# Reading a Designed Interface, Swap by Swap

Our target is the YlxR domain-containing protein from [Eubacterium] infirmum.

Target sequence: MSKEKPMRRCIACMESKAQDELFRLVDEGETISFDFTRRKAGRGAYVCKCKDCFDRACNKRAFERVFKRKISQANIEMLRGEFDAKIQV

Starting binder, a minibinder of 88 residues: SIFKEFNEAMREIFKLAKILNKKGALTKKELKRLRALRKKALELIKKMSEEDARIFANYLIRVFKDELPLYAEEEGKDAEKEVKKLFQ

Every structure here is a computed model, and every rise or fall in binding is a computational call, based on how a structure prediction model scores the interface; nothing has been measured.

## Candidate 1: R11A, Y59M, F64Y

Three swaps open the series: R11A on the binder's first helix, and Y59M and F64Y on its third. Computed binding goes up, and this candidate becomes the parent.

The clearest change in contact is at position 59. Y59 rests against the target's M78 and E82; M59 keeps both and adds G81. A likely reason is that methionine's flexible, nonpolar chain suits a neighbor like M78. R11 only grazes the target's Q88, and A11 does little more against A85. Position 64 has no steady target contact either way. Nearby, the binder's I55 also picks up N75. The three swaps arrive together, so none can claim the gain alone.

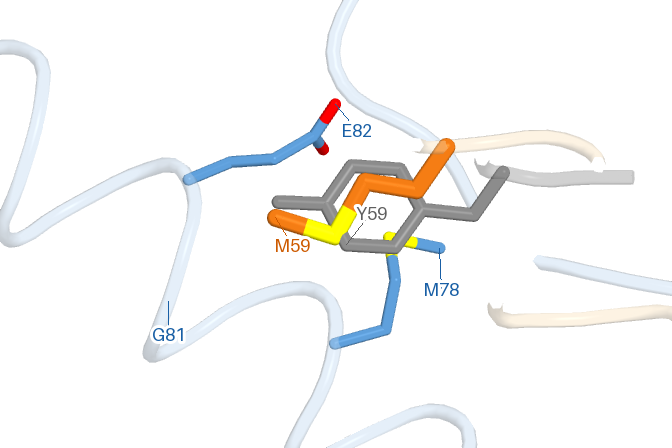
Close-up of Y59M, with the old side chain in gray, the new one in orange, and target residues M78, G81 and E82 in blue. These views use one predicted model apiece and draw its polar contacts as dashes; some don't hold up in repeat predictions, and the text doesn't count them.

## Candidate 2: I2V, V63T

Now two quiet positions: I2V near the start of helix 1, and V63T on helix 3. Computed binding goes up again, and the parent changes once more.

Neither residue steadily touches the target, before or after. What does change is a neighbor: the binder's F14, already lying against A85 and K86, now reaches the target's F36 as well. That extra aromatic contact may help, but the contacts don't show how these two swaps bring it about.

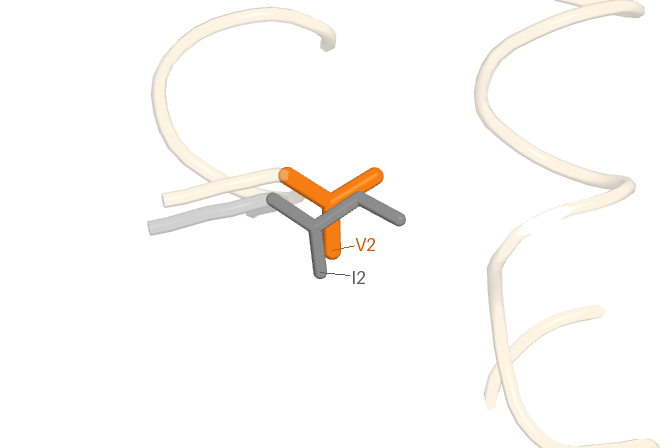
Close-up of I2V, where no target residue is close enough to be drawn.

## Candidate 3: A11P, K18T, I55T

This candidate puts A11P and K18T on helix 1 and I55T on helix 3. Computed binding goes down by a wide margin, so the parent stays.

In the parent, A11's backbone hydrogen-bonds to Q88, K18's side chain hydrogen-bonds to the backbone of Q88, and I55 nestles among T31, A74, N75 and M78. With the swaps, the model no longer settles on a placement, so there are no new contacts to read. Proline is a poor fit inside a helix, which may be part of the trouble, but the three swaps can't be separated.

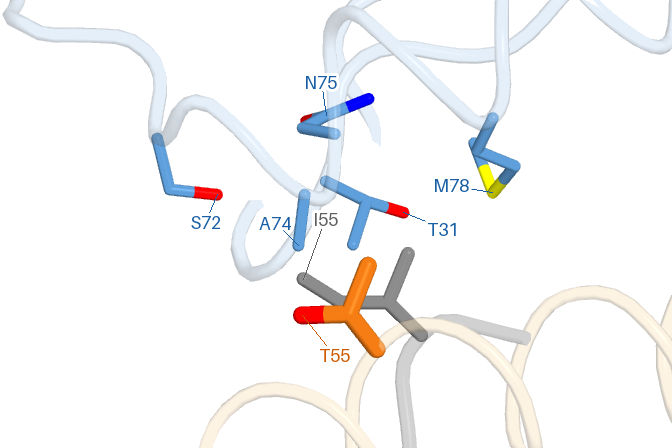
Close-up of I55T, with target residues T31, S72, A74, N75 and M78.

## Candidate 4: F14K, I55E

Two nonpolar residues become charged: F14K on helix 1, I55E on helix 3. Computed binding falls steeply, and the parent holds its place.

The parent's F14 lies against F36, A85 and K86, while I55 sits among T31, A74, N75 and M78. The model can't place this variant with confidence. One probable problem is that K14 brings a positive charge toward K86, which is positive too. How much of the loss belongs to each swap is unknown.

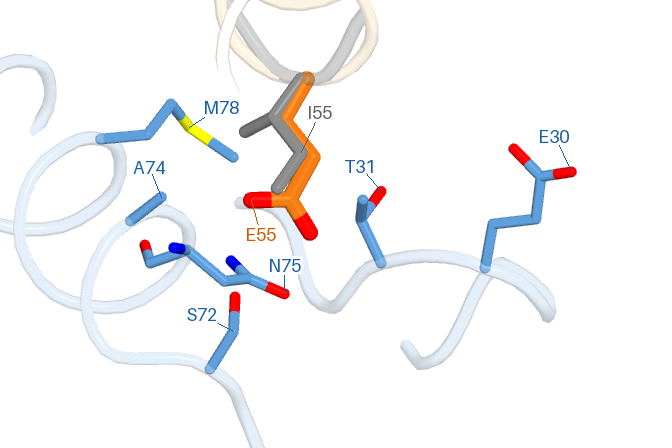
Close-up of I55E, laid onto the earlier design's pose, with target residues E30, T31, S72, A74, N75 and M78.

## Candidate 5: N7L, N58R

Here N7L changes helix 1 and N58R changes helix 3. Computed binding drops far below the parent, which we keep.

N7 does two jobs in the parent: its side chain hydrogen-bonds to the backbone of E77, and it sits against G81. N58 has no steady target contact. The predicted placement becomes unreliable with both swaps in. Leucine's side chain can't form a hydrogen bond, so losing that link to E77 is a reasonable suspect, though N58R travels with it.

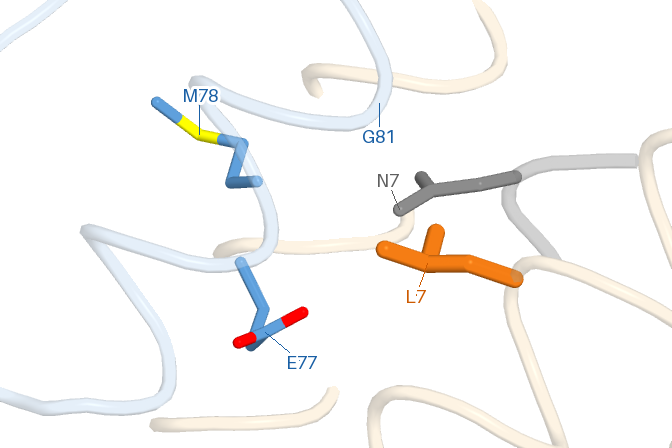
Close-up of N7L, with target residues E77, M78 and G81.

## Candidate 6: F14Y, S49P, N58R

N58R returns, this time with F14Y on helix 1 and S49P in a loop. Computed binding goes down, though less severely than for the last candidate, and the parent is unchanged.

This time the pose can be read. Y14 keeps A85 and K86 but loses F36. R58 gains a salt bridge with the target's E30 and a hydrogen bond to T31, where N58 had nothing steady. Position 49 stays away from the target throughout. So new polar contacts appear and the prediction still drops; the contacts alone don't settle why.

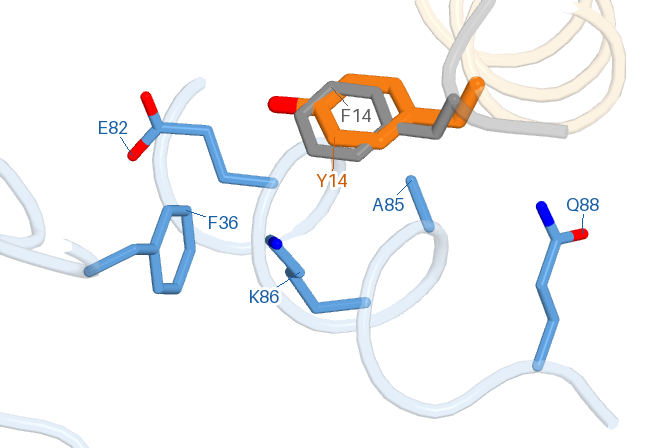
Close-up of F14Y, with target residues F36, E82, A85, K86 and Q88.

## Candidate 7: K18H, I55V

Next come K18H on helix 1 and I55V on helix 3. Computed binding barely moves, and with no clear gain the parent carries on.

H18 gives up the hydrogen bond to the backbone of Q88 and leans on V89 instead. V55 keeps all four of isoleucine's neighbors: T31, A74, N75 and M78. Valine is only slightly smaller and just as nonpolar, which probably explains the easy fit. Elsewhere, the binder's R62 touches M78 and its D66 forms a salt bridge with K40, yet neither addition lifts the overall result.

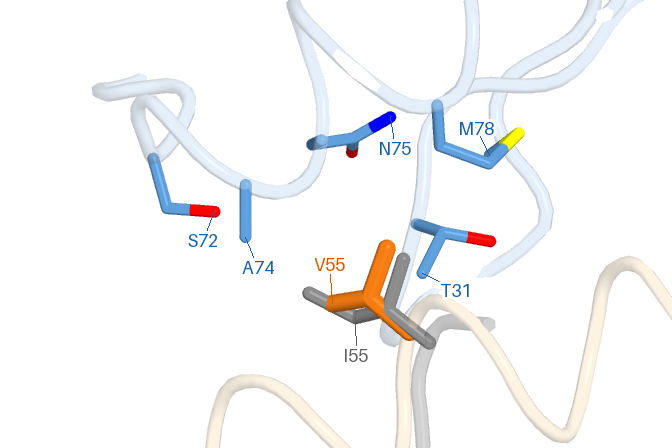
Close-up of I55V, with target residues T31, S72, A74, N75 and M78.

## Candidate 8: F56L, E67Q

Both swaps, F56L and E67Q, are on helix 3. Computed binding goes down sharply, and the parent remains.

F56 covers A74, E77 and M78 in the parent, and E67 forms a salt bridge with K86. The new model offers no dependable pose. Glutamine is neutral, so it can't keep the charge pairing with K86; that may contribute, as may the smaller side chain at 56. This pair doesn't tell us which matters more.

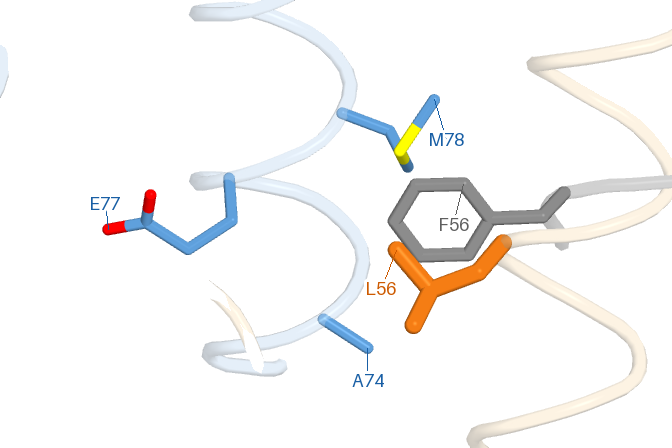
Close-up of F56L, with target residues A74, E77 and M78.

## Candidate 9: F14Y, M59L, R62L

F14Y is back, joined by M59L and R62L on helix 3. Computed binding falls a long way, and we return to the parent.

There, M59 touches M78, G81 and E82. R62 rests on S33 and forms a salt bridge with E82, even with the like-charged K40 close by. The variant has no trustworthy placement. Leucine has no charge to offer E82, a plausible cost, but with three swaps at once the blame stays shared.

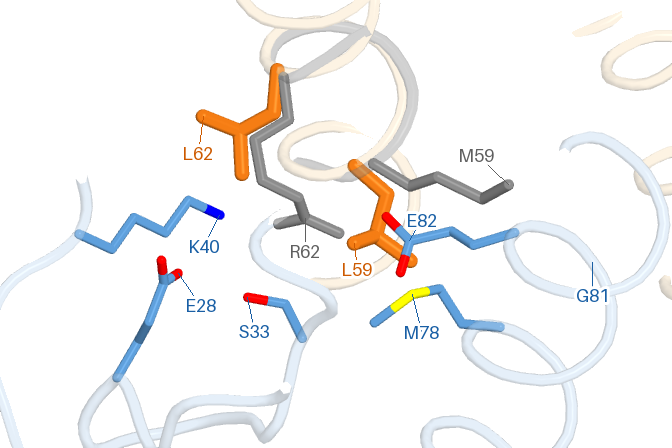
Close-up of M59L and R62L, laid onto the earlier design's pose, with target residues E28, S33, K40, M78, G81 and E82.

## Candidate 10: A11K, I55E

I55E gets a second hearing, now with A11K on helix 1. Computed binding is again far lower, and the parent stands.

A11 contributes a backbone hydrogen bond to Q88, and I55 its contacts with T31, A74, N75 and M78. Once more the model fails to commit to a pose. Glutamate carries a charge into a spot beside nonpolar A74 and M78, which likely suits it badly. This is I55E's second steep loss, each time with a different partner.

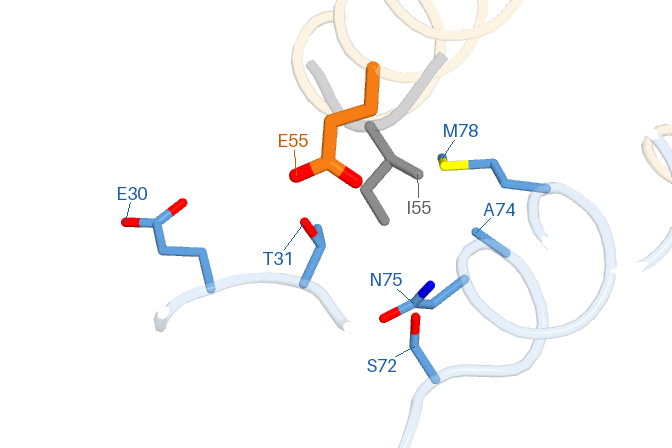
Close-up of I55E, with target residues E30, T31, S72, A74, N75 and M78.

## Candidate 11: F14Y, R62I

Two swaps, F14Y on helix 1 and R62I on helix 3. Computed binding goes down heavily, leaving the parent in place.

The pose is readable, and it is thinner. Y14 holds only A85, losing F36 and K86. I62 has no steady target contact, so the touch on S33 and the salt bridge with E82 both vanish. The binder's D66 also lets go of T37. Isoleucine is uncharged and can't pair with E82, which probably accounts for some of the fall.

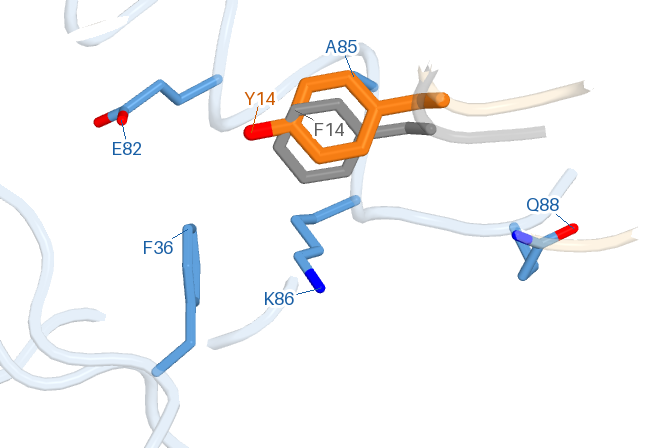
Close-up of F14Y, with target residues F36, E82, A85, K86 and Q88.

## Candidate 12: N7D, F14Y, R54L

N7D and F14Y sit on helix 1, R54L on helix 3. Computed binding plunges, and the parent is kept.

N7's hydrogen bond to the backbone of E77 and its contact with G81 are at stake, as are F14's three neighbors; R54 has no steady target contact to lose. No firm pose emerges. Aspartate is close to asparagine in size but negatively charged, and E77 is negative as well, so repulsion is a fair guess.

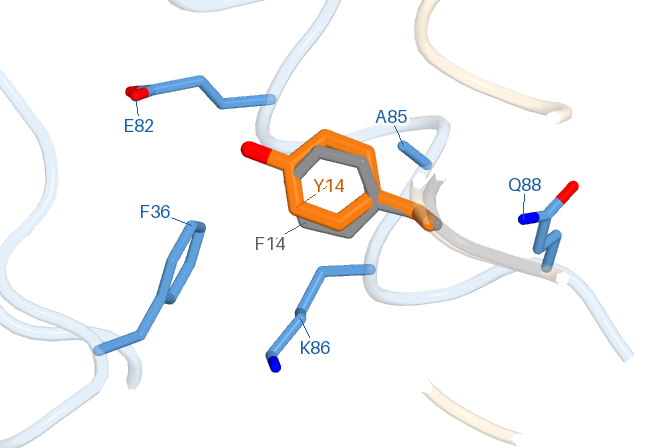
Close-up of F14Y, laid onto the earlier design's pose, with target residues F36, E82, A85, K86 and Q88.

## Candidate 13: A11K, F14Y, I55V

Three swaps seen before meet here: A11K, F14Y and I55V. Computed binding stays about level, so the parent isn't replaced.

K11 keeps the backbone hydrogen bond to Q88, and its longer side chain lies against A85 and Q88. Y14 holds A85 and K86 without F36. V55 keeps T31, A74 and M78 but not N75. The gains and losses may roughly cancel. It's a useful result: F14Y, present in several falling candidates, doesn't force a fall.

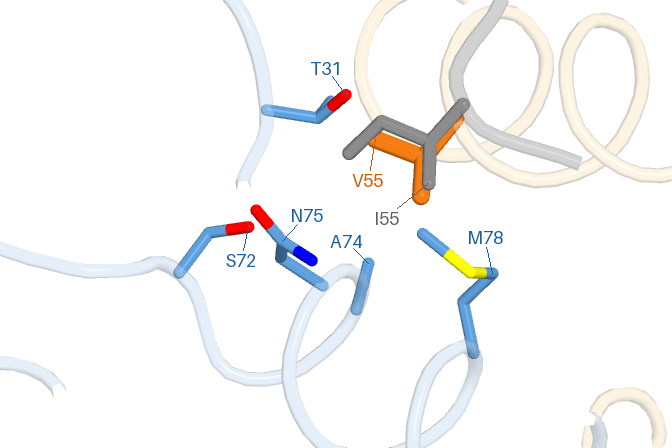
Close-up of I55V, with target residues T31, S72, A74, N75 and M78.

## Candidate 14: D52I, F56W, D66L

All three swaps are on helix 3: D52I, F56W and D66L. Computed binding drops dramatically, and the parent continues.

D52 touches A74, F56 covers A74, E77 and M78, and D66 meets T37. After the swaps, the model can't say where these residues go. Tryptophan is bulkier than phenylalanine and may simply not fit, but the two aspartate replacements could matter as well.

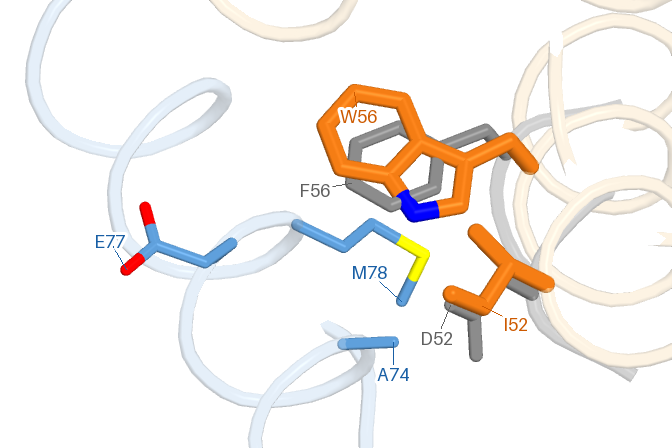
Close-up of F56W and D52I, with target residues A74, E77 and M78.

## Candidate 15: F3L, D66L

F3L lies near the start of helix 1, and D66L reappears on helix 3. Computed binding sinks far below the parent, which we retain.

F3 rests on A74 and E77, and D66 on T37. The variant's pose is too uncertain to read. Leucine lacks phenylalanine's broad aromatic ring, so it may cover this patch less well; D66L remains an equally open suspect.

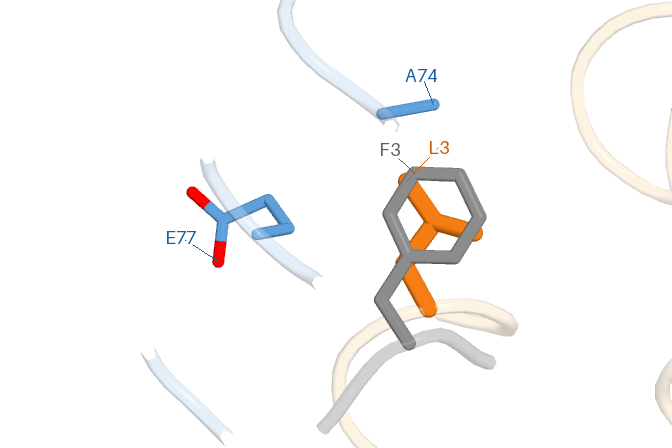
Close-up of F3L, with target residues A74 and E77.

## Candidate 16: K15R, R62K, D66A

K15R on helix 1 joins R62K and D66A on helix 3. Computed binding goes down, a plain loss rather than a collapse, and the parent stays.

R15 still touches Q88 and adds a hydrogen bond to it. K62 preserves the salt bridge with E82 and gains a hydrogen bond to the backbone of F34, but gives up S33. A66 loses T37, probably because alanine is too short, and F14 loses F36. Keeping the charge at 62 isn't enough to rescue this combination.

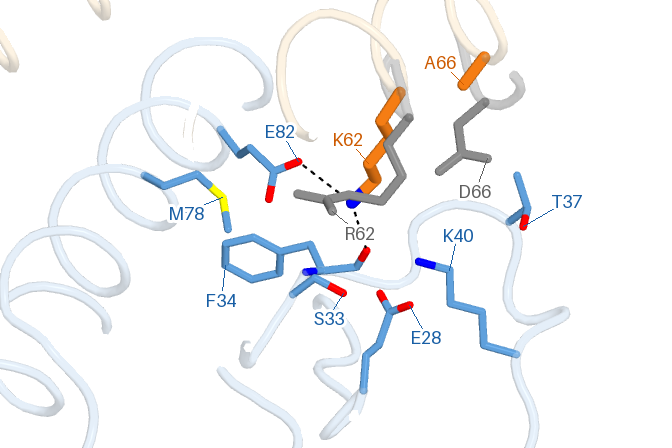
Close-up of R62K and D66A, with target residues E28, S33, F34, T37, K40, M78 and E82.

## Candidate 17: F3I, K15R, F56A

Two phenylalanines shrink, F3I and F56A, alongside K15R. Computed binding goes down by a large step, and the parent survives.

I3 keeps A74 and trades E77 for M78. A56 retains only M78, and R15 just brushes Q88. Around them, I55 loses A74 and M59 loses G81, while the binder's F6 and M48 reach M78 and F14 reaches E82. These new contacts don't compensate, perhaps because alanine is too small to replace what F56 covers.

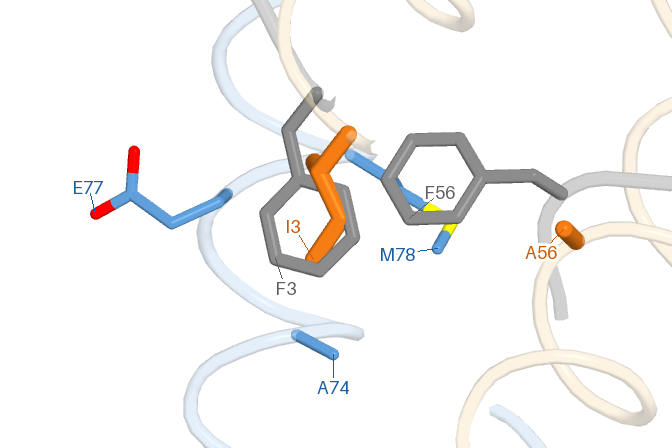
Close-up of F3I and F56A, with target residues A74, E77 and M78.

## Candidate 18: F14T, K15A, D66N

F14T and K15A are neighbors on helix 1; D66N is on helix 3. Computed binding again falls far, and the parent is untouched.

T14 holds on to A85 but loses F36 and K86. A15 no longer steadily reaches Q88, and N66 no longer reaches T37. Threonine and alanine are both smaller than the residues they replace, so lost coverage is a sensible explanation, shared among the swaps.

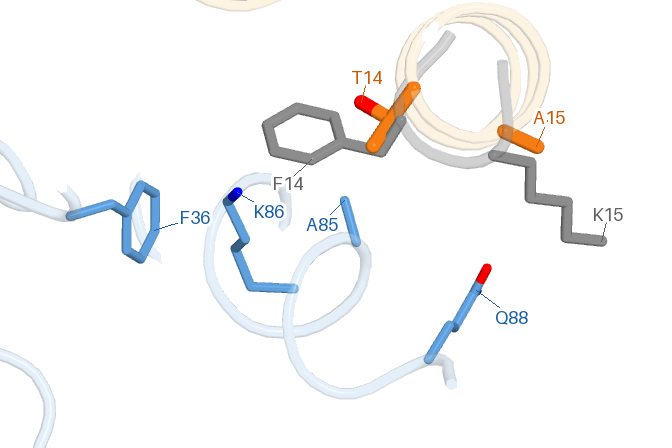
Close-up of F14T and K15A, with target residues F36, A85, K86 and Q88.

## Candidate 19: D52H, M59W, E67R

Helix 3 takes three swaps: D52H, M59W and E67R. Computed binding goes down strongly, and the parent keeps its title.

The swapped positions look busy. H52 keeps A74 and adds a hydrogen bond to E77, and W59 still touches M78, G81 and E82. The binder also gains contacts from A11 to A85 and E51 to A74, plus a D66 salt bridge with K40. But F3 loses A74 and E77, and N7 loses its hydrogen bond to the backbone of E77. R67, meanwhile, places a positive charge near positive K86, a likely penalty.

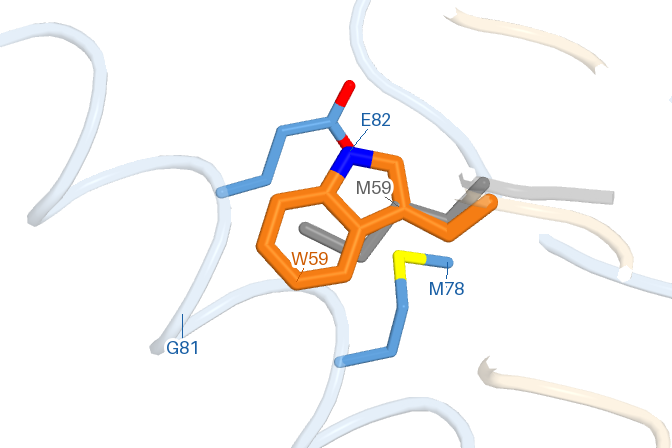
Close-up of M59W, with target residues M78, G81 and E82.

## The design we end with

The best design is the parent set by candidate 2, carrying R11A, Y59M, F64Y, I2V and V63T. Its computed binding is far above the start's.

Final binder sequence: SVFKEFNEAMAEIFKLAKILNKKGALTKKELKRLRALRKKALELIKKMSEEDARIFANMLIRTYKDELPLYAEEEGKDAEKEVKKLFQ

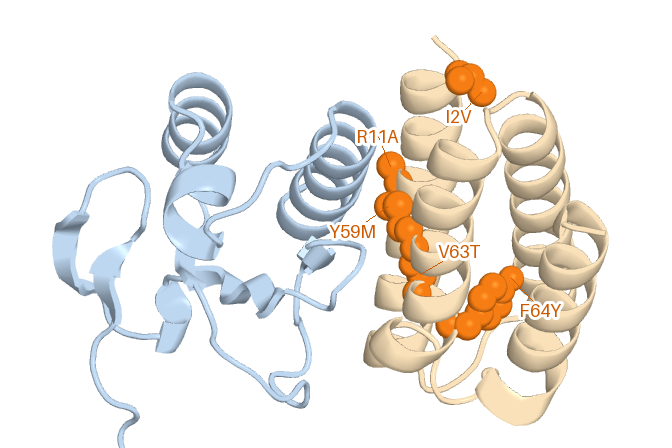
The whole final complex, with the target in pale blue, the binder in pale orange, and the side chains that differ from the start as orange spheres.

## What this target wants from a binder

The predictions favor two binder helices sharing the work. On helix 3, position 55 wants a compact nonpolar side chain among T31, A74, N75 and M78: isoleucine serves, valine holds level in two combinations, and candidates with glutamate or threonine fall far. Position 56 favors phenylalanine; leucine, tryptophan and alanine all appear in steep losses, though always with other swaps. Methionine is the best choice seen at 59.

On helix 1, phenylalanine at 3 and asparagine at 7 are worth keeping, the latter for its hydrogen bond to the backbone of E77. Position 14 favors a large aromatic. Tyrosine can be tolerated, but its record is mixed. Position 11 accepts alanine and, in one level combination, lysine; proline is best avoided. Lysine at 18 can give way to histidine without a clear change.

Charge needs matching. The predictions favor arginine at 62, facing E82, and glutamate at 67, facing K86. Neutral replacements at either position, and a reversed charge at 67, occur only in candidates that fall. Aspartate at 66 also looks worth keeping, with less certainty, since its replacements never appear alone.

The broader lesson is that new contacts don't guarantee a better prediction: a salt bridge gained at the edge can accompany a loss. Preserve the nonpolar center and the matched charges first, then explore around them. Whether this design binds in reality remains unknown.